Substitutions in a minibinder against integration host factor subunit beta

The site on Acidithiobacillus integration host factor subunit beta mixes hydrophobic side chains, charged groups and strand backbone. A binder must cover such a surface while compensating for the water that polar groups lose on burial. None of these binders has been made or assayed, and all structures and binding effects are computed.

Target sequence: MNKPDLAQHVTQSLRENGTYRLRPTDVKEAIDRILDMLTEALAEDQHIEIRDFGSFDIRVMPAKQSRNPKTGEPVWVPAKKTVHFKPGYQMRTQVTASVQHG

Starting 93-residue minibinder: DDDDDEDVVVDVSDDEDLYDFVMNNGSPAVRARFNKFLARLVVDLFKDIYKLVDAGLSEEEIVAIQEEKIKKAGLIIANSDKIVDIKYDVVSQ

This is the structural model for those sequences.
């Protein structure tokens, strides 16, 4: 399922729940706004937890001096943000069993 | 509980949002579950929104209900003043 298919699925579910005044384009916009808000929260180094799925963190690695492993020369590593995803227990039993193959 | 050892570490760029991160880095099961979560969240946020508008609830009251629905869906943004503020004006046209 991709974003357009997701928006159509949600629109149909909303109509089945009696909400007819939303078009698929409105639903896609709502999905995009939710995702933008979550992405912005991550960019601000905030923790996002989704029950029965997992959590997202941003790890801010400060700028630091390191070494080029090939030359041994000092290298300045600028500050960067990395996304850390940790699956929840229920998701972990499905995902890690199928993905955890080093 | 030993559920914290599986990390996905990827540089976040301005061109990549959380959906892209999940779709590019998640297994098929992770991607399917994320889509299901988003679908359920959006349905829960908006299934009754016009009933609330028609009942005369203020925007602030509707936002408060949506915030409770977000928490009930299990979405928690720690250390954030930015609870997901999905105004019903997305549904106004």
């Amino acid at each position: 399922m991709n974003k357009p298919d997701l928006a159509q699925h949600v629109t149909q579910s909303l109509r089945e729940n009696g909400t007819y005044r939303l078009r698929p384009t409105d639903v896609k916009e709502a999905i995009d706004r939710i995702l933008d808000m979550l992405t912005e929260a991550l960019a601000e180094d905030q923790h996002i937890e989704i029950r029965d799925f997992g959590s997202f963190d941003i790890r801010v690695m400060p700028a630091k001096q390191s070494r080029n492993p090939k030359t041994g020369e000092p290298v300045w590593v600028p500050a960067k943000k990395t996304v850390h995803f940790k699956p929840g227990y229920q998701m972990r039993t499905q995902v890690t069993a199928s993905v955890q193959h080093g | 509980d030993d559920d914290d050892d599986e990390d996905v570490v990827v540089d976040v760029s301005d061109d990549e949002d959380l959906y892209d991160f999940v779709m590019n880095n998640g297994s098929p099961a992770v991607r399917a579950r994320f889509n299901k979560f988003l679908a359920r969240l959006v349905v829960d946020l908006f299934k009754d929104i016009y009933k609330l508008v028609d009942a005369g609830l203020s925007e602030e009251e509707i936002v408060a209900i949506q915030e409770e629905k977000i928490k009930k869906a299990g979405l928690i943004i720690a250390n954030s003043d930015k609870i997901v503020d999905i105004k019903y004006d997305v549904v106004s046209q």

Each mutant is compared with the parent sequence, the best binder up to that point.

Changing phenylalanine 21 to tyrosine and leucine 38 to glycine is predicted to be strongly deleterious. In the parent, Phe21 rests against target Phe56, Val83 and Phe85, and Leu38 against target Leu6 and Leu35. The mutant cannot be placed reliably and is dropped. A buried hydroxyl, lost packing or a glycine-weakened helix could be responsible.

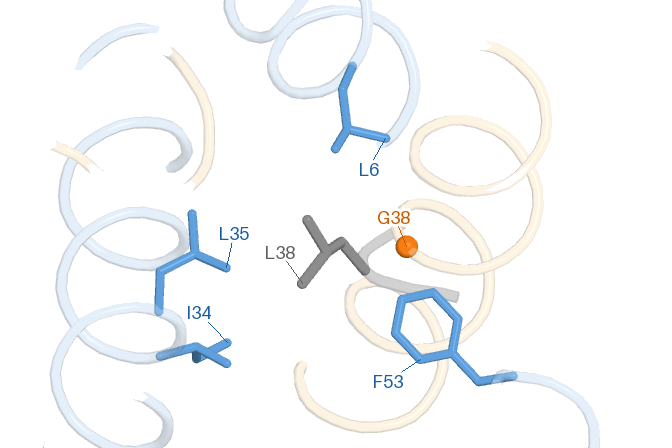
Leucine 38 to glycine, with the old side chain gray, the new residue orange and target Leu6, Ile34, Leu35 and Phe53 blue. Throughout, dashed lines are the polar contacts of just the one model drawn; the description keeps to bonds found in a majority of the models.

With aspartate 2 to isoleucine, the binder is predicted to bind more tightly and becomes the parent sequence. Neither loop residue holds a steady target contact, so there is no direct explanation. Elsewhere, binder Tyr50, Ile77 and Asp89 gain packing with target Leu22, Met37 and Arg33, respectively.

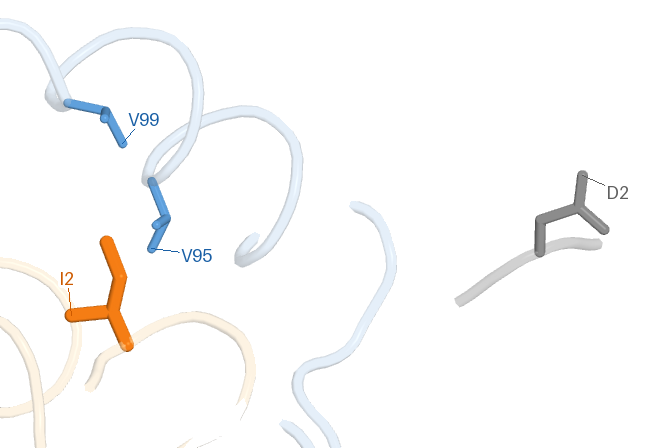
Aspartate 2 to isoleucine, with the old binder overlaid on the new pose and target Val95 and Val99 shown.

Tyrosine 19 to histidine, in the first helix, is predicted to be neutral, and neutral substitutions are not carried forward. Histidine loses a hydrogen bond to the target Met1 backbone but still meets target Asn2, Lys3 and Leu35, suggesting that a smaller ring suffices.

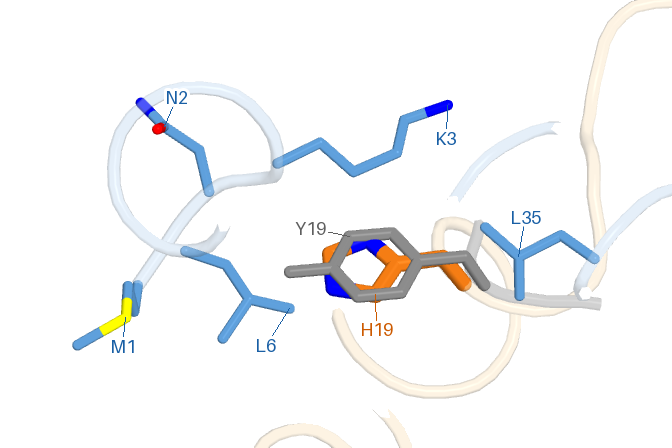
Tyrosine 19 to histidine, with target Met1, Asn2, Lys3 and Leu35.

Together, aspartate 11 to glutamate, arginine 33 to tyrosine and aspartate 89 to tyrosine leave predicted binding about unchanged. Glu11 has looser contact with target Lys80. Tyr33 keeps target Phe53 and Met91 but loses the hydrogen bond to Gln94. Tyr89 trades a salt bridge with target Arg33 for added packing against Glu29 and Ala30. Gains and losses may cancel.

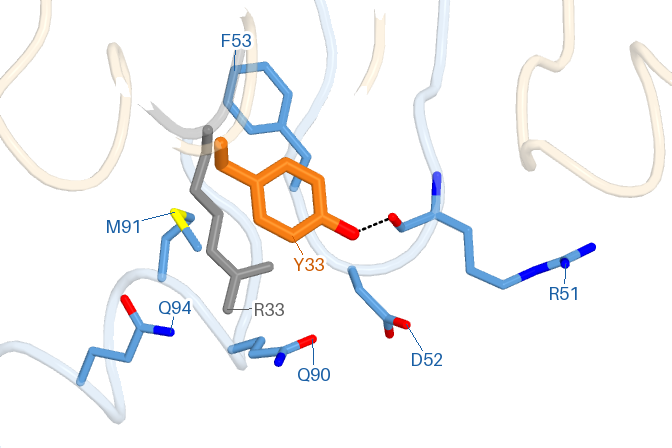
Arginine 33 to tyrosine, with target Arg51, Asp52, Phe53, Met91 and Gln94.

The combination of glutamate 6 to leucine, aspartate 11 to proline and alanine 29 to isoleucine is predicted to be beneficial and is retained. Where their predecessors only graze the surface, loop residue Leu6 packs against target Phe85 and Pro87, and helical Ile29 against target Met91 and Val95. Pro11 largely gives up target Lys80. Greater hydrophobic burial plausibly outweighs a lost salt bridge between binder Asp89 and target Arg33, though no single substitution can be credited.

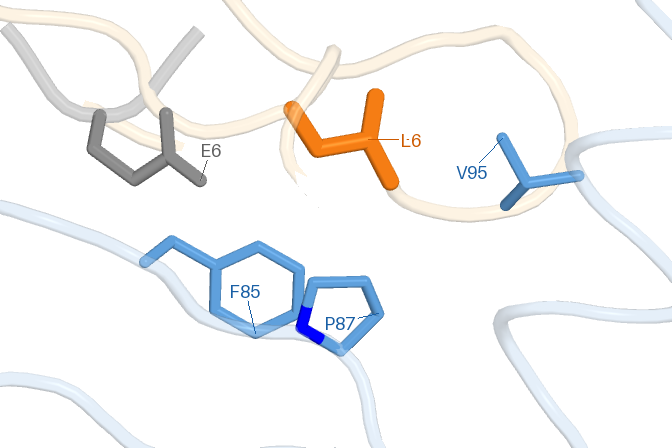
Glutamate 6 to leucine, with the old binder overlaid on the new pose and target Phe85, Pro87 and Val95 shown.

A mutant with aspartate 7 to glutamine and valine 12 to leucine is predicted to bind much like its parent. In this loop, Gln7 loses the hydrogen bond to target His84, while Leu12 shifts packing from target Thr82 to Val83.

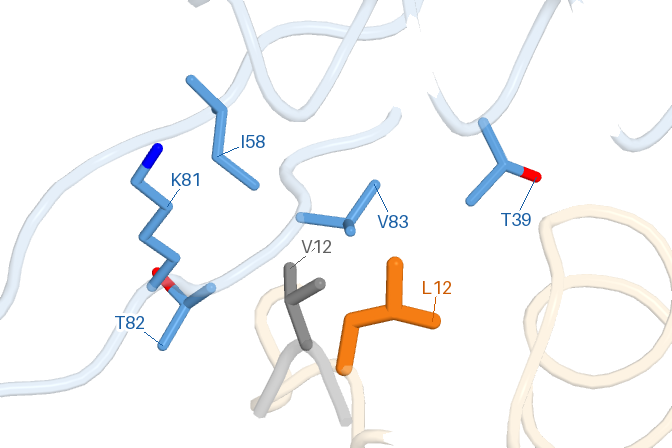
Valine 12 to leucine, with target Lys81, Thr82 and Val83.

Aspartate 3 to glutamate is predicted to be neutral. The charge is conserved, and the loop residue gives up only a marginal contact with target Arg92.

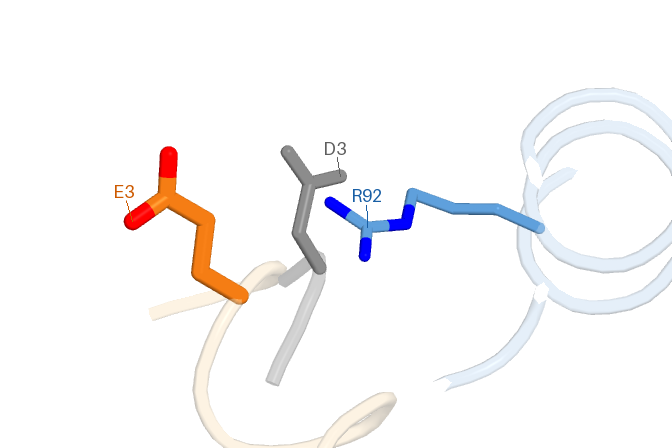
Aspartate 3 to glutamate, with target Arg92.

Combining aspartate 7 to glutamine, valine 12 to leucine and serine 27 to asparagine has little predicted effect. Here Gln7 keeps the hydrogen bond to target His84, and Leu12 adds a backbone hydrogen bond with target Lys81. Asn27, like serine, just brushes target Val95. The differing contacts of the same substitutions suggest a pliable loop.

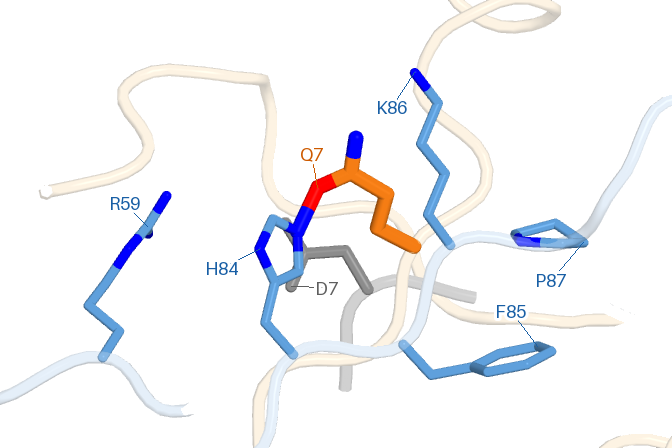
Aspartate 7 to glutamine, with target Arg59, His84, Phe85 and Lys86.

Predicted binding is about the same with lysine 72 to arginine, in the third helix. Both residues are cationic and make a backbone hydrogen bond with target Arg51, which may explain the tolerance.

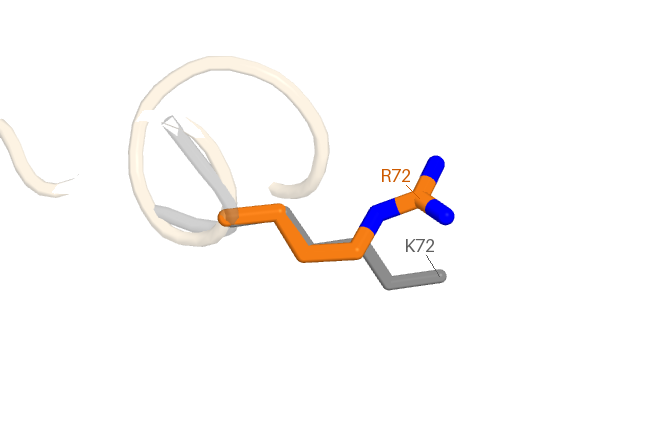
Lysine 72 to arginine, with no target residue near enough to draw.

Valine 10 to alanine with valine 43 to threonine is predicted to be neutral. Binder Ala10 preserves backbone pairing with target Val83, which needs no large side chain. The more polar Thr43 loosens contact with target Leu14, while neighboring binder Val42 gains target Ile31.

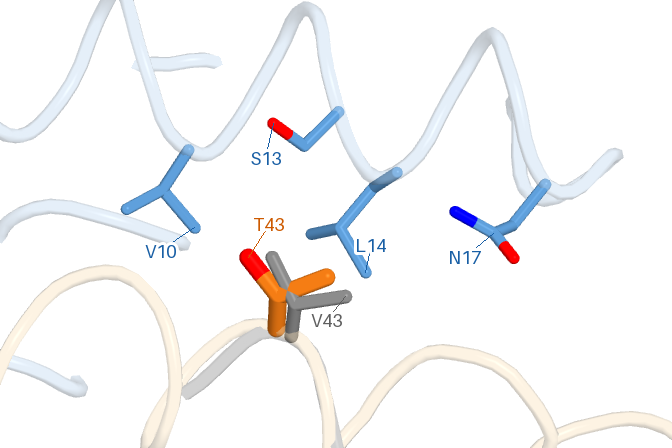
Valine 43 to threonine, with target Val10, Ser13, Leu14 and Asn17.

The mutant carrying alanine 78 to proline and lysine 87 to leucine is predicted to bind more tightly and becomes the parent sequence. Pro78, lacking an amide hydrogen, loses backbone pairing with target His47 and lies against Gln46, while binder Ile77 gains target Ile48. In the fourth helix, Lys87 lies against target Arg33, whereas Leu87 only skims target Ala30. A stiffer loop or relief of charge repulsion could account for the gain, but the two are not separated.

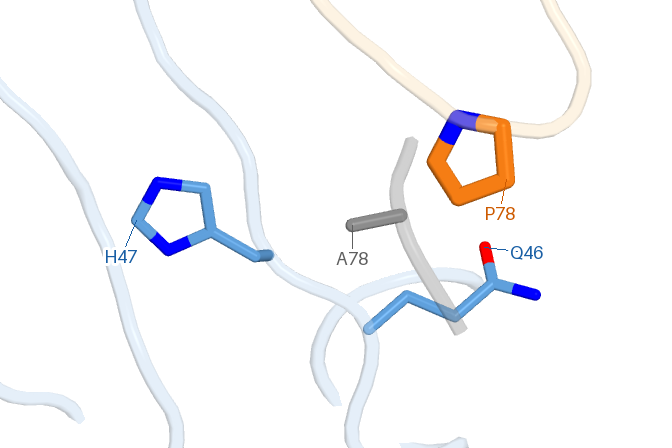
Alanine 78 to proline, with the old binder overlaid on the new pose and target Gln46 and His47 shown.

Arginine 33 to glycine, in the second helix, is predicted to be neutral. It removes most packing against target Phe53 and Met91 and the hydrogen bond to Gln94. Binder Ile29 now reaches target Gln94, but the contacts do not fully explain the tolerance.

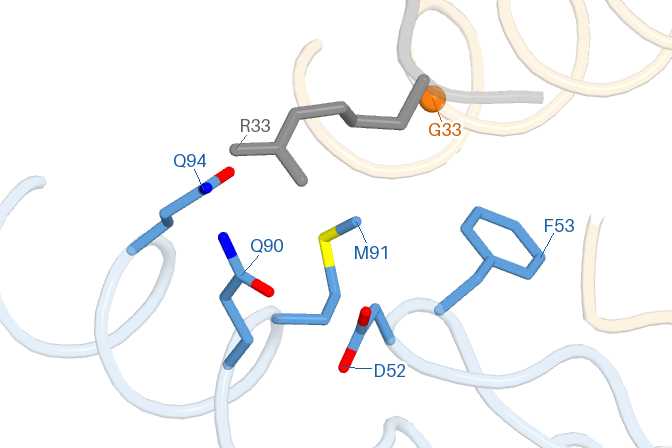
Arginine 33 to glycine, with target Phe53, Met91 and Gln94.

Little change is predicted for valine 8 to histidine, valine 30 to leucine and valine 43 to threonine together. His8 loses backbone pairing with target Val83, and Thr43 keeps only target Leu14. Leu30 still occupies the hydrophobic patch of target Phe53, Phe85 and Met91, and new contacts elsewhere may offset the losses.

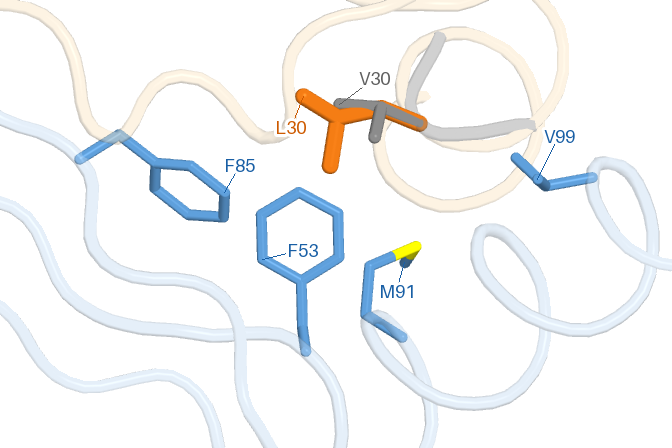
Valine 30 to leucine, with target Phe53, Phe85 and Met91.

With arginine 33 to glutamine, the binder is predicted to bind about as tightly as before. Glutamine retains target Phe53 and Met91 without the hydrogen bond to Gln94. As with tyrosine and glycine, that bond appears dispensable.

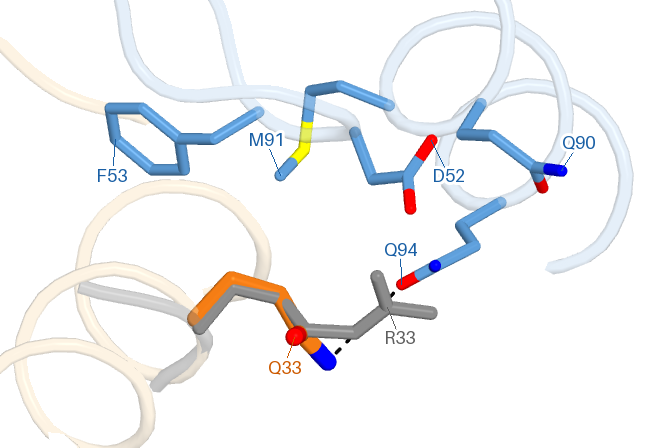
Arginine 33 to glutamine, with target Phe53, Met91 and Gln94.

A mutant combining leucine 18 to lysine, tyrosine 19 to phenylalanine and isoleucine 83 to asparagine is predicted to bind more weakly and is dropped. Lys18 leaves the patch formed by target Leu38, Leu42 and Phe56. Phe19 moves into it, abandoning the target's amino terminus, and binder Phe21 and Val22 lose target Phe56. Asn83 loses target Ile34 and Met37. Polar groups probably suit these nonpolar surfaces poorly, although individual effects are unresolved.

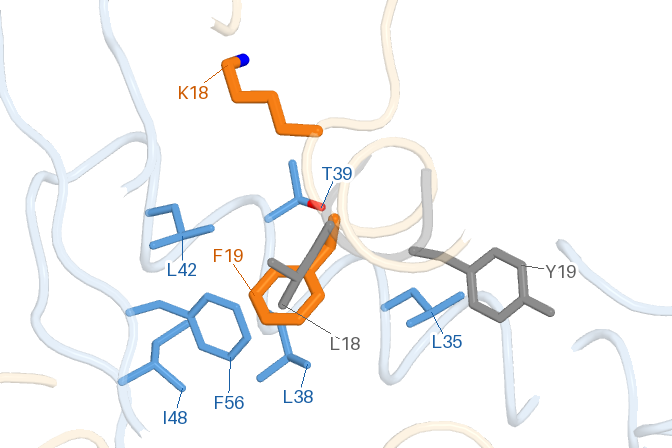
Leucine 18 to lysine and tyrosine 19 to phenylalanine, with the old binder overlaid on the new pose and target Leu38, Thr39, Leu42 and Phe56 shown.

Isoleucine 2 to valine, aspartate 5 to methionine and leucine 38 to isoleucine are jointly predicted to be neutral. Val2 grazes target Thr96, and Met5 loses a hydrogen bond to target His84. Ile38 loses target Leu35 but keeps Leu6, so a similarly sized hydrophobic residue seems adequate.

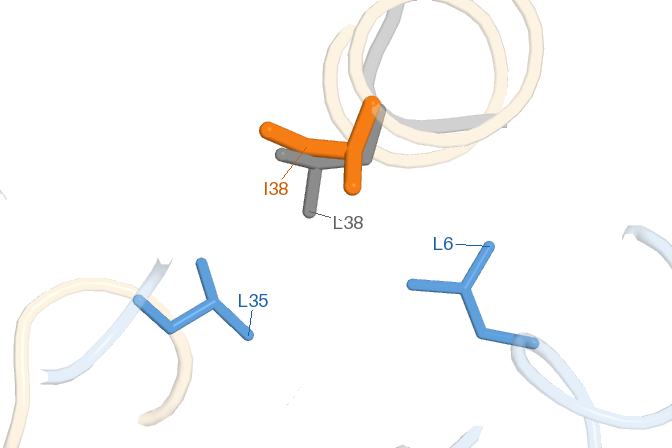
Leucine 38 to isoleucine, with target Leu6 and Leu35.

The best design carries Ile2, Leu6, Pro11, Ile29, Pro78 and Leu87. It has a confidently modelled interface and is predicted to bind far more tightly than the start.

Final sequence: DIDDDLDVVVPVSDDEDLYDFVMNNGSPIVRARFNKFLARLVVDLFKDIYKLVDAGLSEEEIVAIQEEKIKKAGLIIPNSDKIVDILYDVVSQ

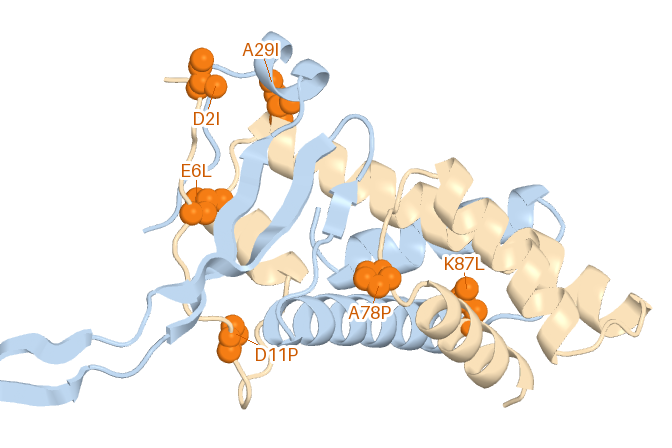
The final complex, with the target pale blue, the binder pale orange and side chains that differ from the start as orange spheres.

The predictions favor broad hydrophobic coverage of this target. Binder Leu18, Phe21, Val22, Val30 and Phe34 supply aliphatic and aromatic side chains around target Phe53, Phe56 and Phe85, while binder Leu38, Val42, Phe46 and Ile83 cover target helices. Binder positions 8, 74 and 76 contribute backbone hydrogen bonds, and acidic Asp17, Asp54 and Asp89 pair with target Lys3, Arg21 and Arg33.

The favored binder substitutions are isoleucine at 2, larger aliphatic residues at 6 and 29 together with proline at 11, and proline at 78 together with leucine at 87. Position 33 tolerates varied side chains. On the evidence of combined substitutions only, the predictions argue against glycine at 38 with tyrosine at 21, and against charged or polar residues at 18 and 83.